# Fitting a minibinder to ribosomal protein uL29

A surface that mixes exposed hydrophobic side chains with arginines and lysines poses a double problem: a binder has to cover the nonpolar patches while accommodating the charges beside them. The largely helical site considered here is such a surface, on large ribosomal subunit protein uL29 from the Patescibacteria group. All structures and binding effects described here are predicted by computation, and none has been measured.

Target sequence: MKRKDTLKELRAKSAEALVRERATLATHLRDLAFKLSSNQLKDVRKVREAKTRLARVNAVLAEKATA

Starting minibinder, 94 residues: SEGGTREVVSYNPRFGVSIRIIFYPSEDIFEEYIYDENGNLIIERYVDLKKNEISVKPFVPMNSRILDIIVDALMFLLDVIEKVERRRAEEAAQ

A model of the two together, with the target as the first chain:
Amino acid sequence: MKRKDTLKELRAKSAEALVRERATLATHLRDLAFKLSSNQLKDVRKVREAKTRLARVNAVLAEKATA
Amino acid sequence: SEGGTREVVSYNPRFGVSIRIIFYPSEDIFEEYIYDENGNLIIERYVDLKKNEISVKPFVPMNSRILDIIVDALMFLLDVIEKVERRRAEEAAQ
Repeated sequence: MKRKDTLKELRAKSAEALVRERATLATHLRDLAFKLSSNQLKDVRKVREAKTRLARVNAVLAEKATA
Repeated sequence: SEGGTREVVSYNPRFGVSIRIIFYPSEDIFEEYIYDENGNLIIERYVDLKKNEISVKPFVPMNSRILDIIVDALMFLLDVIEKVERRRAEEAAQ
């Protein structure tokens, strides 16, 4: 399952690197939302992939905060 | 007994908006309607899973707040889609 491999990758990163990636993903999602609202993007899977990555980054950050 | 329209209604207190999502099971289509606190429609969204298409129509001028609402509501809509897909997969496995 690709989820376990992605989580492995993310857990190897420092909390600081993950905070930077979270900020980048948040900006990316806002850009995607803007493109959707202006009909420059229609791809559902692209949006779902970005959401999934952000959710996984947030989950790993939460794990590191409680450790 | 045969598949009808399904509906999810939610309130987002962070932005003060109400969200209504309608799922059409036969077509794999989701419609989303977002209303301000006065009941005015401010955002409409359409997702066609079979075509892998999503569109958004804001009915108010785009600004930082409206963009944040679009993003946050999109995350909620995608959660709803995932829940629907999971439930349908579980039903198919019975």

The binder meets the target mainly through its fifth strand and its helix. Each variant is made from the best design so far and compared with it, and its mutations are carried forward only if it does better.

## 1. E53N, I54L and E82K

On the binder's fifth strand, E53 grazes target K42 and V44, while I54 rests against target L36, K42 and V44 and shares a backbone hydrogen bond with K42. In the helix, E82 forms a salt bridge with target K51.

This variant is expected to be a much weaker binder, and it has no reliable bound pose. Placing lysine near K51 or reshaping the side chain at 54 could be responsible, but their effects cannot be separated.

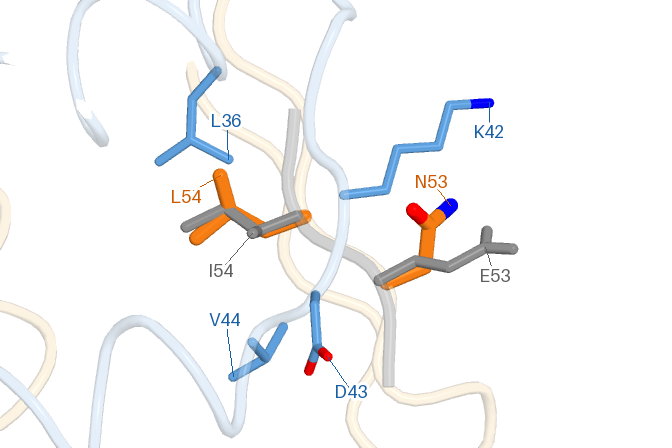
I54L and E53N laid onto the earlier design's pose, with old side chains gray, new ones orange, and target L36, K42, D43 and V44 blue. Only one of the repeated predictions is pictured each time, with dashes for its possible hydrogen bonds; the text goes by what most predictions agree on, which may be fewer bonds.

## 2. S18P

Binder S18 lies in a loop and makes no lasting contact with the target. Proline here is predicted to be beneficial, and the variant becomes the best design so far.

P18 also stays clear of the target, while binder P58 loses its packing against target S37, and binder V71 against target L29. These contacts do not explain the gain. Proline restricts the backbone, so it may steady the loop.

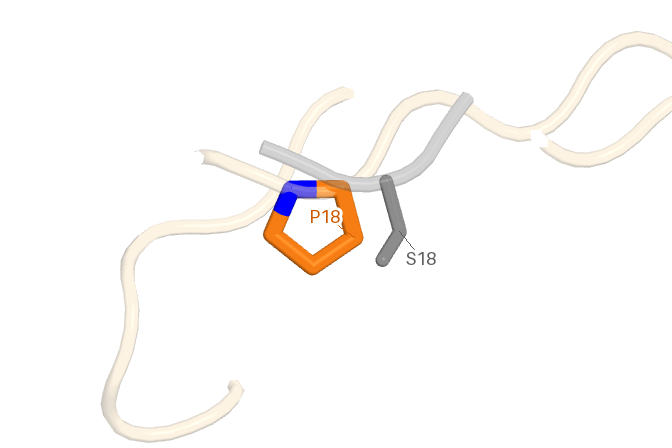
S18P, with no target residue close enough to be drawn.

## 3. N52D

Binder N52, on the fifth strand, lies against target R45 and makes a backbone hydrogen bond with target V44. The change to aspartate is predicted to be deleterious.

D52 forms a salt bridge with target R48, but it gives up the earlier contacts and brings a negative charge close to target D43. Those costs probably outweigh the new ion pair.

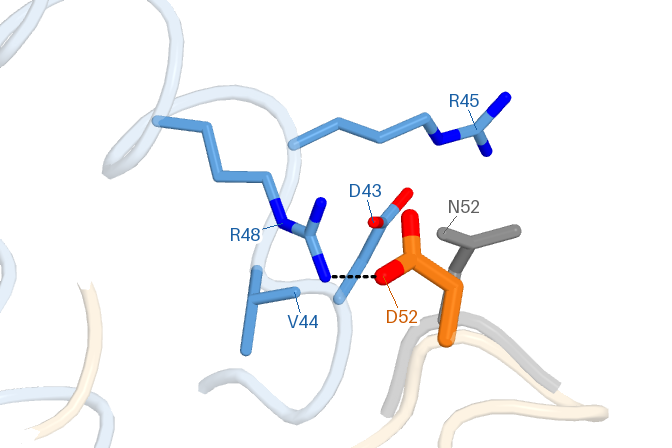
N52D with target D43, V44, R45 and R48.

## 4. L67E

In the binder's helix, L67 nestles against target R30, A33 and F34. With glutamate in its place, the design is expected to be a far weaker binder.

E67 pairs with R30 and still touches F34, but no longer covers A33. Elsewhere, binder I43 gains contact with target S37, and binder L74 loses target V47. A salt bridge seems poor compensation for putting a charge where leucine supplied nonpolar packing.

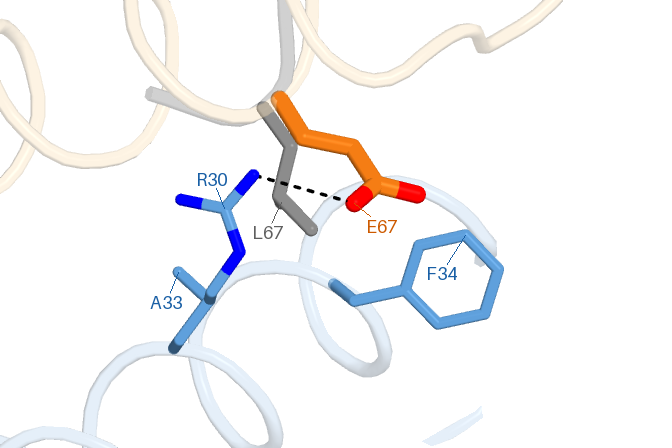
L67E with target R30, A33 and F34.

## 5. S26K, K50R and I54M

Binder loop residues S26 and K50 have no steady partners on the target, whereas I54 touches target L36, K42 and V44. Together, the mutations are predicted to be deleterious.

The new loop residues remain out of contact. M54 keeps the backbone hydrogen bond and its contacts with L36 and V44, but packing against K42 passes to binder E53. Flexible methionine may fit less snugly than branched isoleucine, though the loop changes could also matter.

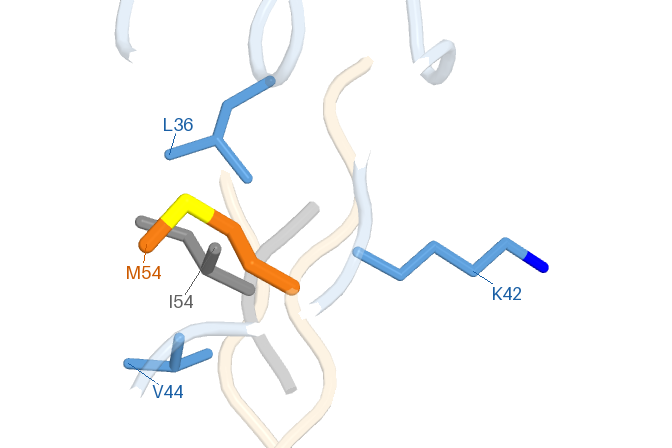
I54M with target L36, K42 and V44.

## 6. V56Q

Binder V56 sits on the fifth strand against target L36 and S37. Glutamine is predicted to be roughly neutral, so valine stays.

Q56 keeps both contacts and adds a hydrogen bond to S37, and binder V71 regains target L29. The new bond may only repay the cost of taking the amide away from water.

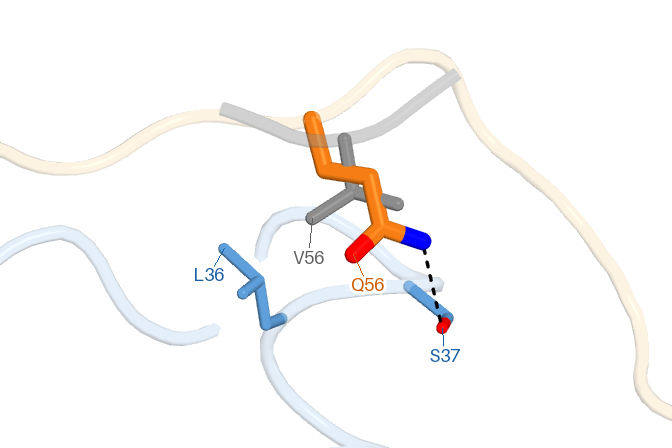
V56Q with target L36 and S37.

## 7. L67Y

Tyrosine replaces binder L67, the helix residue that contacts target R30, A33 and F34. A much weaker binder is expected.

No dependable pose emerges, so the new contacts are unknown. A plausible reading is that the rigid ring and its hydroxyl do not fit a space suited to leucine.

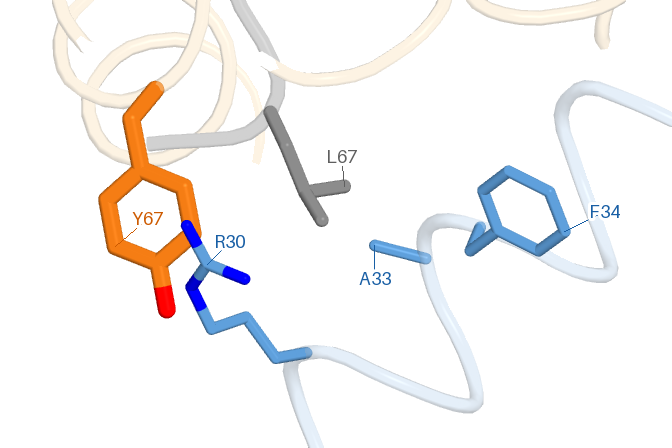
L67Y laid onto the earlier design's pose, with target R30, A33 and F34.

## 8. L49Y, I54R and L67Q

Binder L49, in a loop, only brushes target R48. I54 lies against target L36, K42 and V44, and L67 against target R30, A33 and F34. The combination is predicted to be strongly deleterious.

The binder cannot be placed with confidence. Two hydrophobic contact residues become charged or polar at once, which probably undermines both strand and helix, although no single mutation can be blamed.

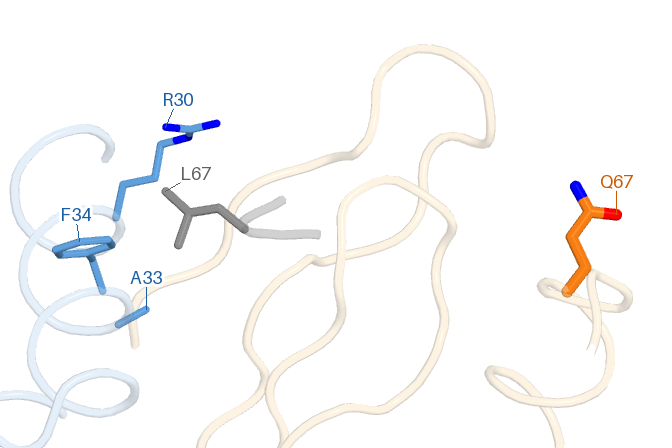
L67Q laid onto the earlier design's pose, with target R30, A33 and F34.

## 9. P58S, D68Q and I81K

Binder P58, on the fifth strand, lightly touches target S37. In the helix, D68 forms a salt bridge with target R30, and I81 skims target R48. This variant is expected to be a far weaker binder.

Its bound pose is uncertain. Removing an acid and adding a lysine makes the helix more positive, which may be unfavorable opposite these arginines.

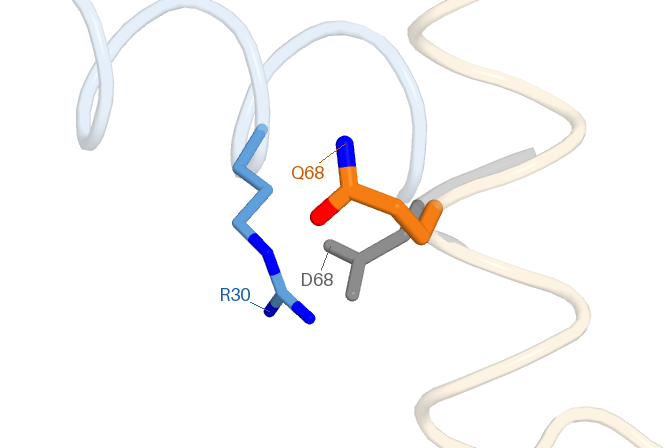
D68Q laid onto the earlier design's pose, with target R30.

## 10. I54Y

Here binder I54 changes alone, at its seat among target L36, K42 and V44. Tyrosine is predicted to be highly deleterious.

Y54 retains the backbone hydrogen bond to K42 and touches L36 and V44, but it no longer packs against K42, and binder V56 loses L36. The larger ring appears to disturb the strand's fit even while the backbone pairing survives.

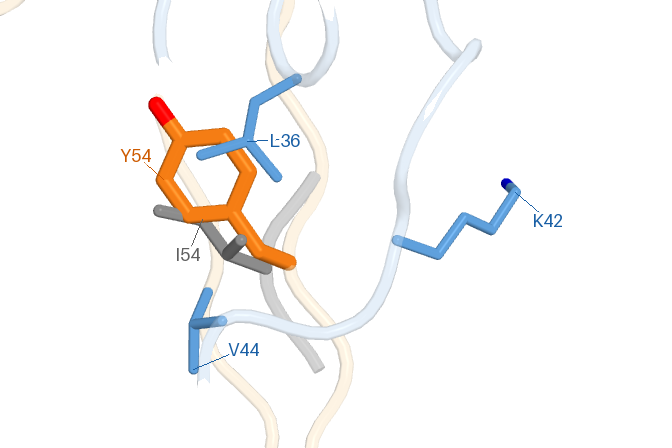
I54Y with target L36, K42 and V44.

## 11. E53H, V56I and D79Y

On the binder's strand, E53 makes glancing contact with target K42 and V44, and V56 leans on target L36 and S37. Helix residue D79 forms a salt bridge with target K51. The result is expected to be a much weaker binder.

H53 and I56 keep their predecessors' contacts, and binder N52 gains packing with V44, but Y79 hardly reaches K51. The lost salt bridge is the likeliest cause, though this variant does not isolate it.

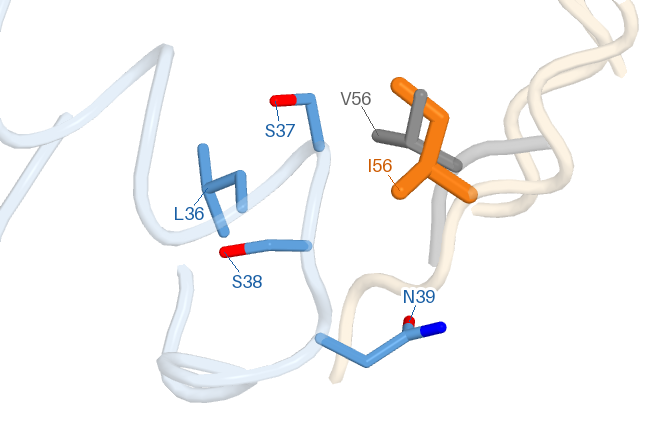
V56I with target L36, S37, S38 and N39.

## 12. D68Q

Binder D68, the helix's salt-bridge partner for target R30, now changes by itself. The mutation is predicted to be deleterious.

Q68 still hydrogen-bonds to R30, but the charge pairing is gone, and binder L67 loses target A33. A neutral amide appears to be an incomplete substitute for the acid. The loss is smaller than in variant 9, suggesting that P58S, I81K or both added to the damage there.

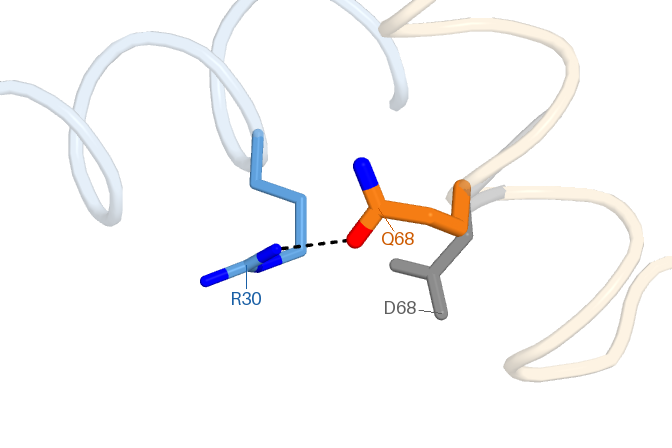
D68Q with target R30.

## 13. N52W, I54D and L67Y

Binder N52 and I54 bond to the target backbone at V44 and K42, respectively, and pack against the residues nearby. L67 covers target R30, A33 and F34. Changing all three is predicted to be severely deleterious.

No trustworthy pose is found. L67Y had that effect alone, so little can be learned about the other two, although aspartate seems ill suited to the nonpolar surroundings of position 54.

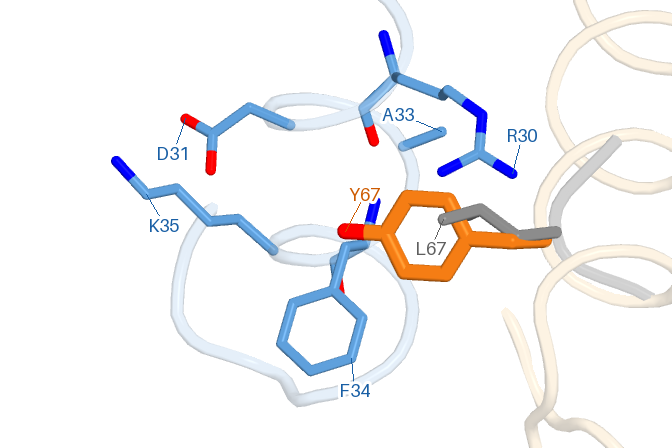
L67Y laid onto the earlier design's pose, with target R30, D31, A33, F34 and K35.

## 14. V56L, M75A and D79S

Binder V56 touches target L36 and S37. In the helix, M75 lies against target L29 and K51, while D79 pairs with the charge of that same lysine. A far weaker binder is expected from this set.

The complex is too uncertain to show new contacts. Shortening M75 and neutralizing D79 would remove both nonpolar and ionic support around K51, a plausible cause, but V56L may contribute.

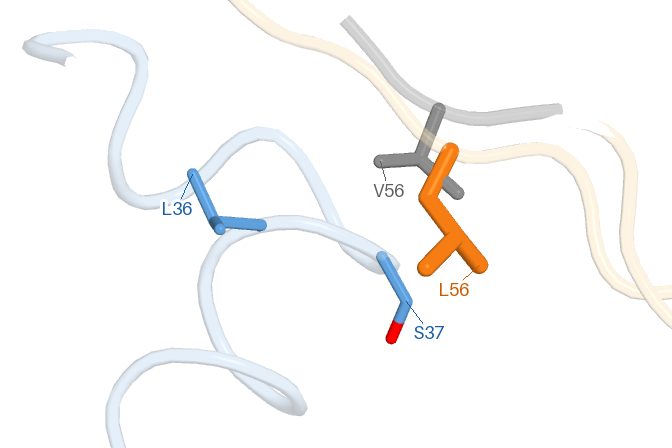
V56L with target L36 and S37.

## 15. E2P, P58V and V84I

Binder E2, in the N-terminal loop, and V84, in the helix, have no persistent target contacts. Strand residue P58 just reaches target S37. This variant is expected to be a stronger binder, and all three mutations join S18P in the best design so far.

V58 still only grazes S37, and P2 and I84 stay off the target, so the contacts offer no explanation. Valine generally suits a strand better than proline, but the credit belongs to the set.

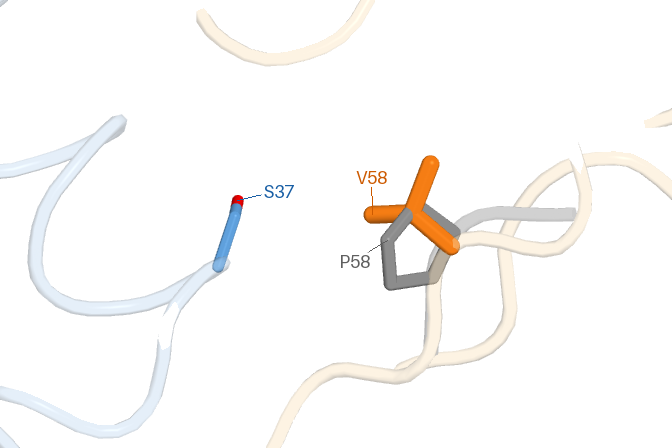
P58V with target S37.

## 16. V8I, F23Y and V60G

Binder V8 is on the first strand, F23 on the second and V60 in a loop, and none touches the target consistently. The trio is predicted to be strongly deleterious.

The new residues make no steady contact either, while binder N52 gains hydrogen bonds to target D43 and the backbone of R45. Those changes do not account for the loss. The mutations may instead disturb the binder's own fold, through altered packing or a looser loop.

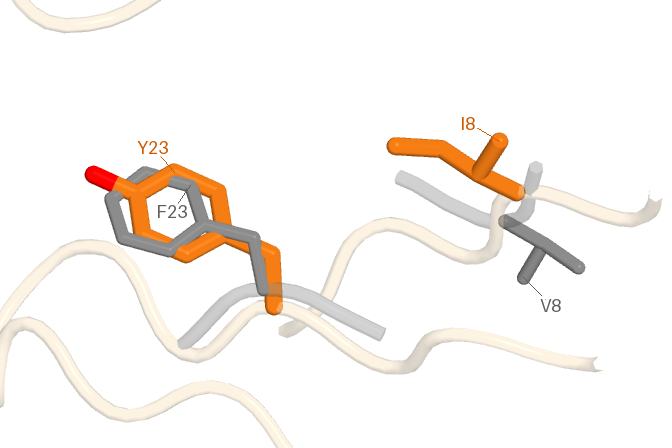
V8I and F23Y, with the old binder laid onto the new pose and no target residue close enough to be drawn.

## 17. Y33F, K51E and I54M

The binder's Y33, on the third strand, and its own K51, in a loop, lack steady target contacts. I54 sits against target L36, K42 and V44. This design is expected to be a much weaker binder.

F33 and E51 stay off the target. M54 again keeps the backbone bond to K42 but loses the packing against it. Binder N52 trades its backbone-to-backbone bond with V44 for hydrogen bonds to target D43 and the backbones of V44 and R45. The echo of variant 5 casts suspicion on methionine, although neither variant tests it alone.

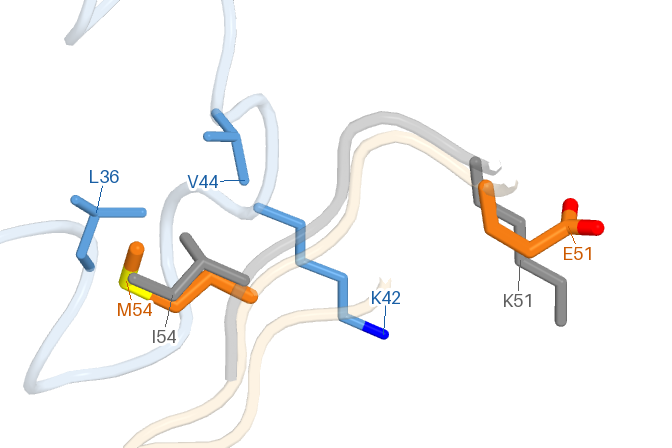
I54M and K51E with target L36, K42 and V44.

## The resulting design

The best design overall is variant 15, which carries E2P, S18P, P58V and V84I. It is expected to be a much stronger binder than the start, and its interface is modelled with confidence.

Final sequence: SPGGTREVVSYNPRFGVPIRIIFYPSEDIFEEYIYDENGNLIIERYVDLKKNEISVKVFVPMNSRILDIIVDALMFLLDVIEKIERRRAEEAAQ

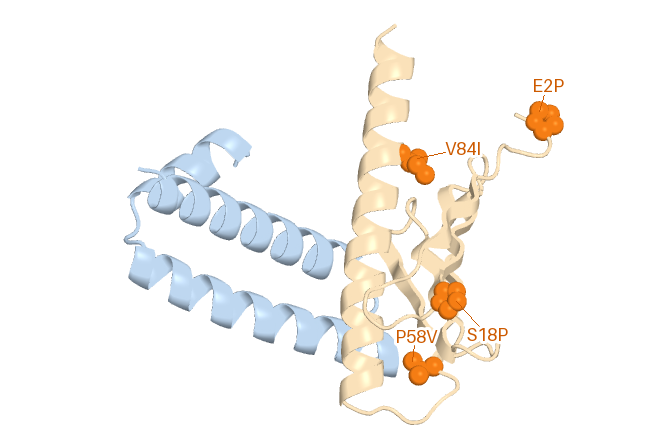
The final complex, with the target pale blue, the binder pale orange and side chains that differ from the start as orange spheres.

## What this target wants from a binder

The predictions favor a strand that pairs with the target backbone at V44 and K42 through binder positions 52 and 54. Asparagine is preferred to aspartate at 52, near target D43. At 54, isoleucine does much better than tyrosine, and every combination that replaced it also fared worse. Position 56 accepts valine or glutamine against target L36 and S37.

On the binder's helix, the predictions favor leucine at 67, facing target R30, A33 and F34, over glutamate or tyrosine. Binder V71, L74, M75 and L78 extend the nonpolar face, with loop residue M62 alongside, though none was tested alone. Acids meet the surrounding positive charges: binder D68 pairs with target R30, D79 with K51 and E85 with R48, with the clearest evidence for D68. In the final model, binder S64 also hydrogen-bonds to R30, and the starting salt bridge from binder E82 is absent.

The changes to avoid, by these predictions, are charges or bulky rings at 54 and 67 and the loss of the acid at 68 or, probably, 79. The predicted gains come from positions with little or no target contact, perhaps by steadying the binder, although mutations away from the interface can also be costly.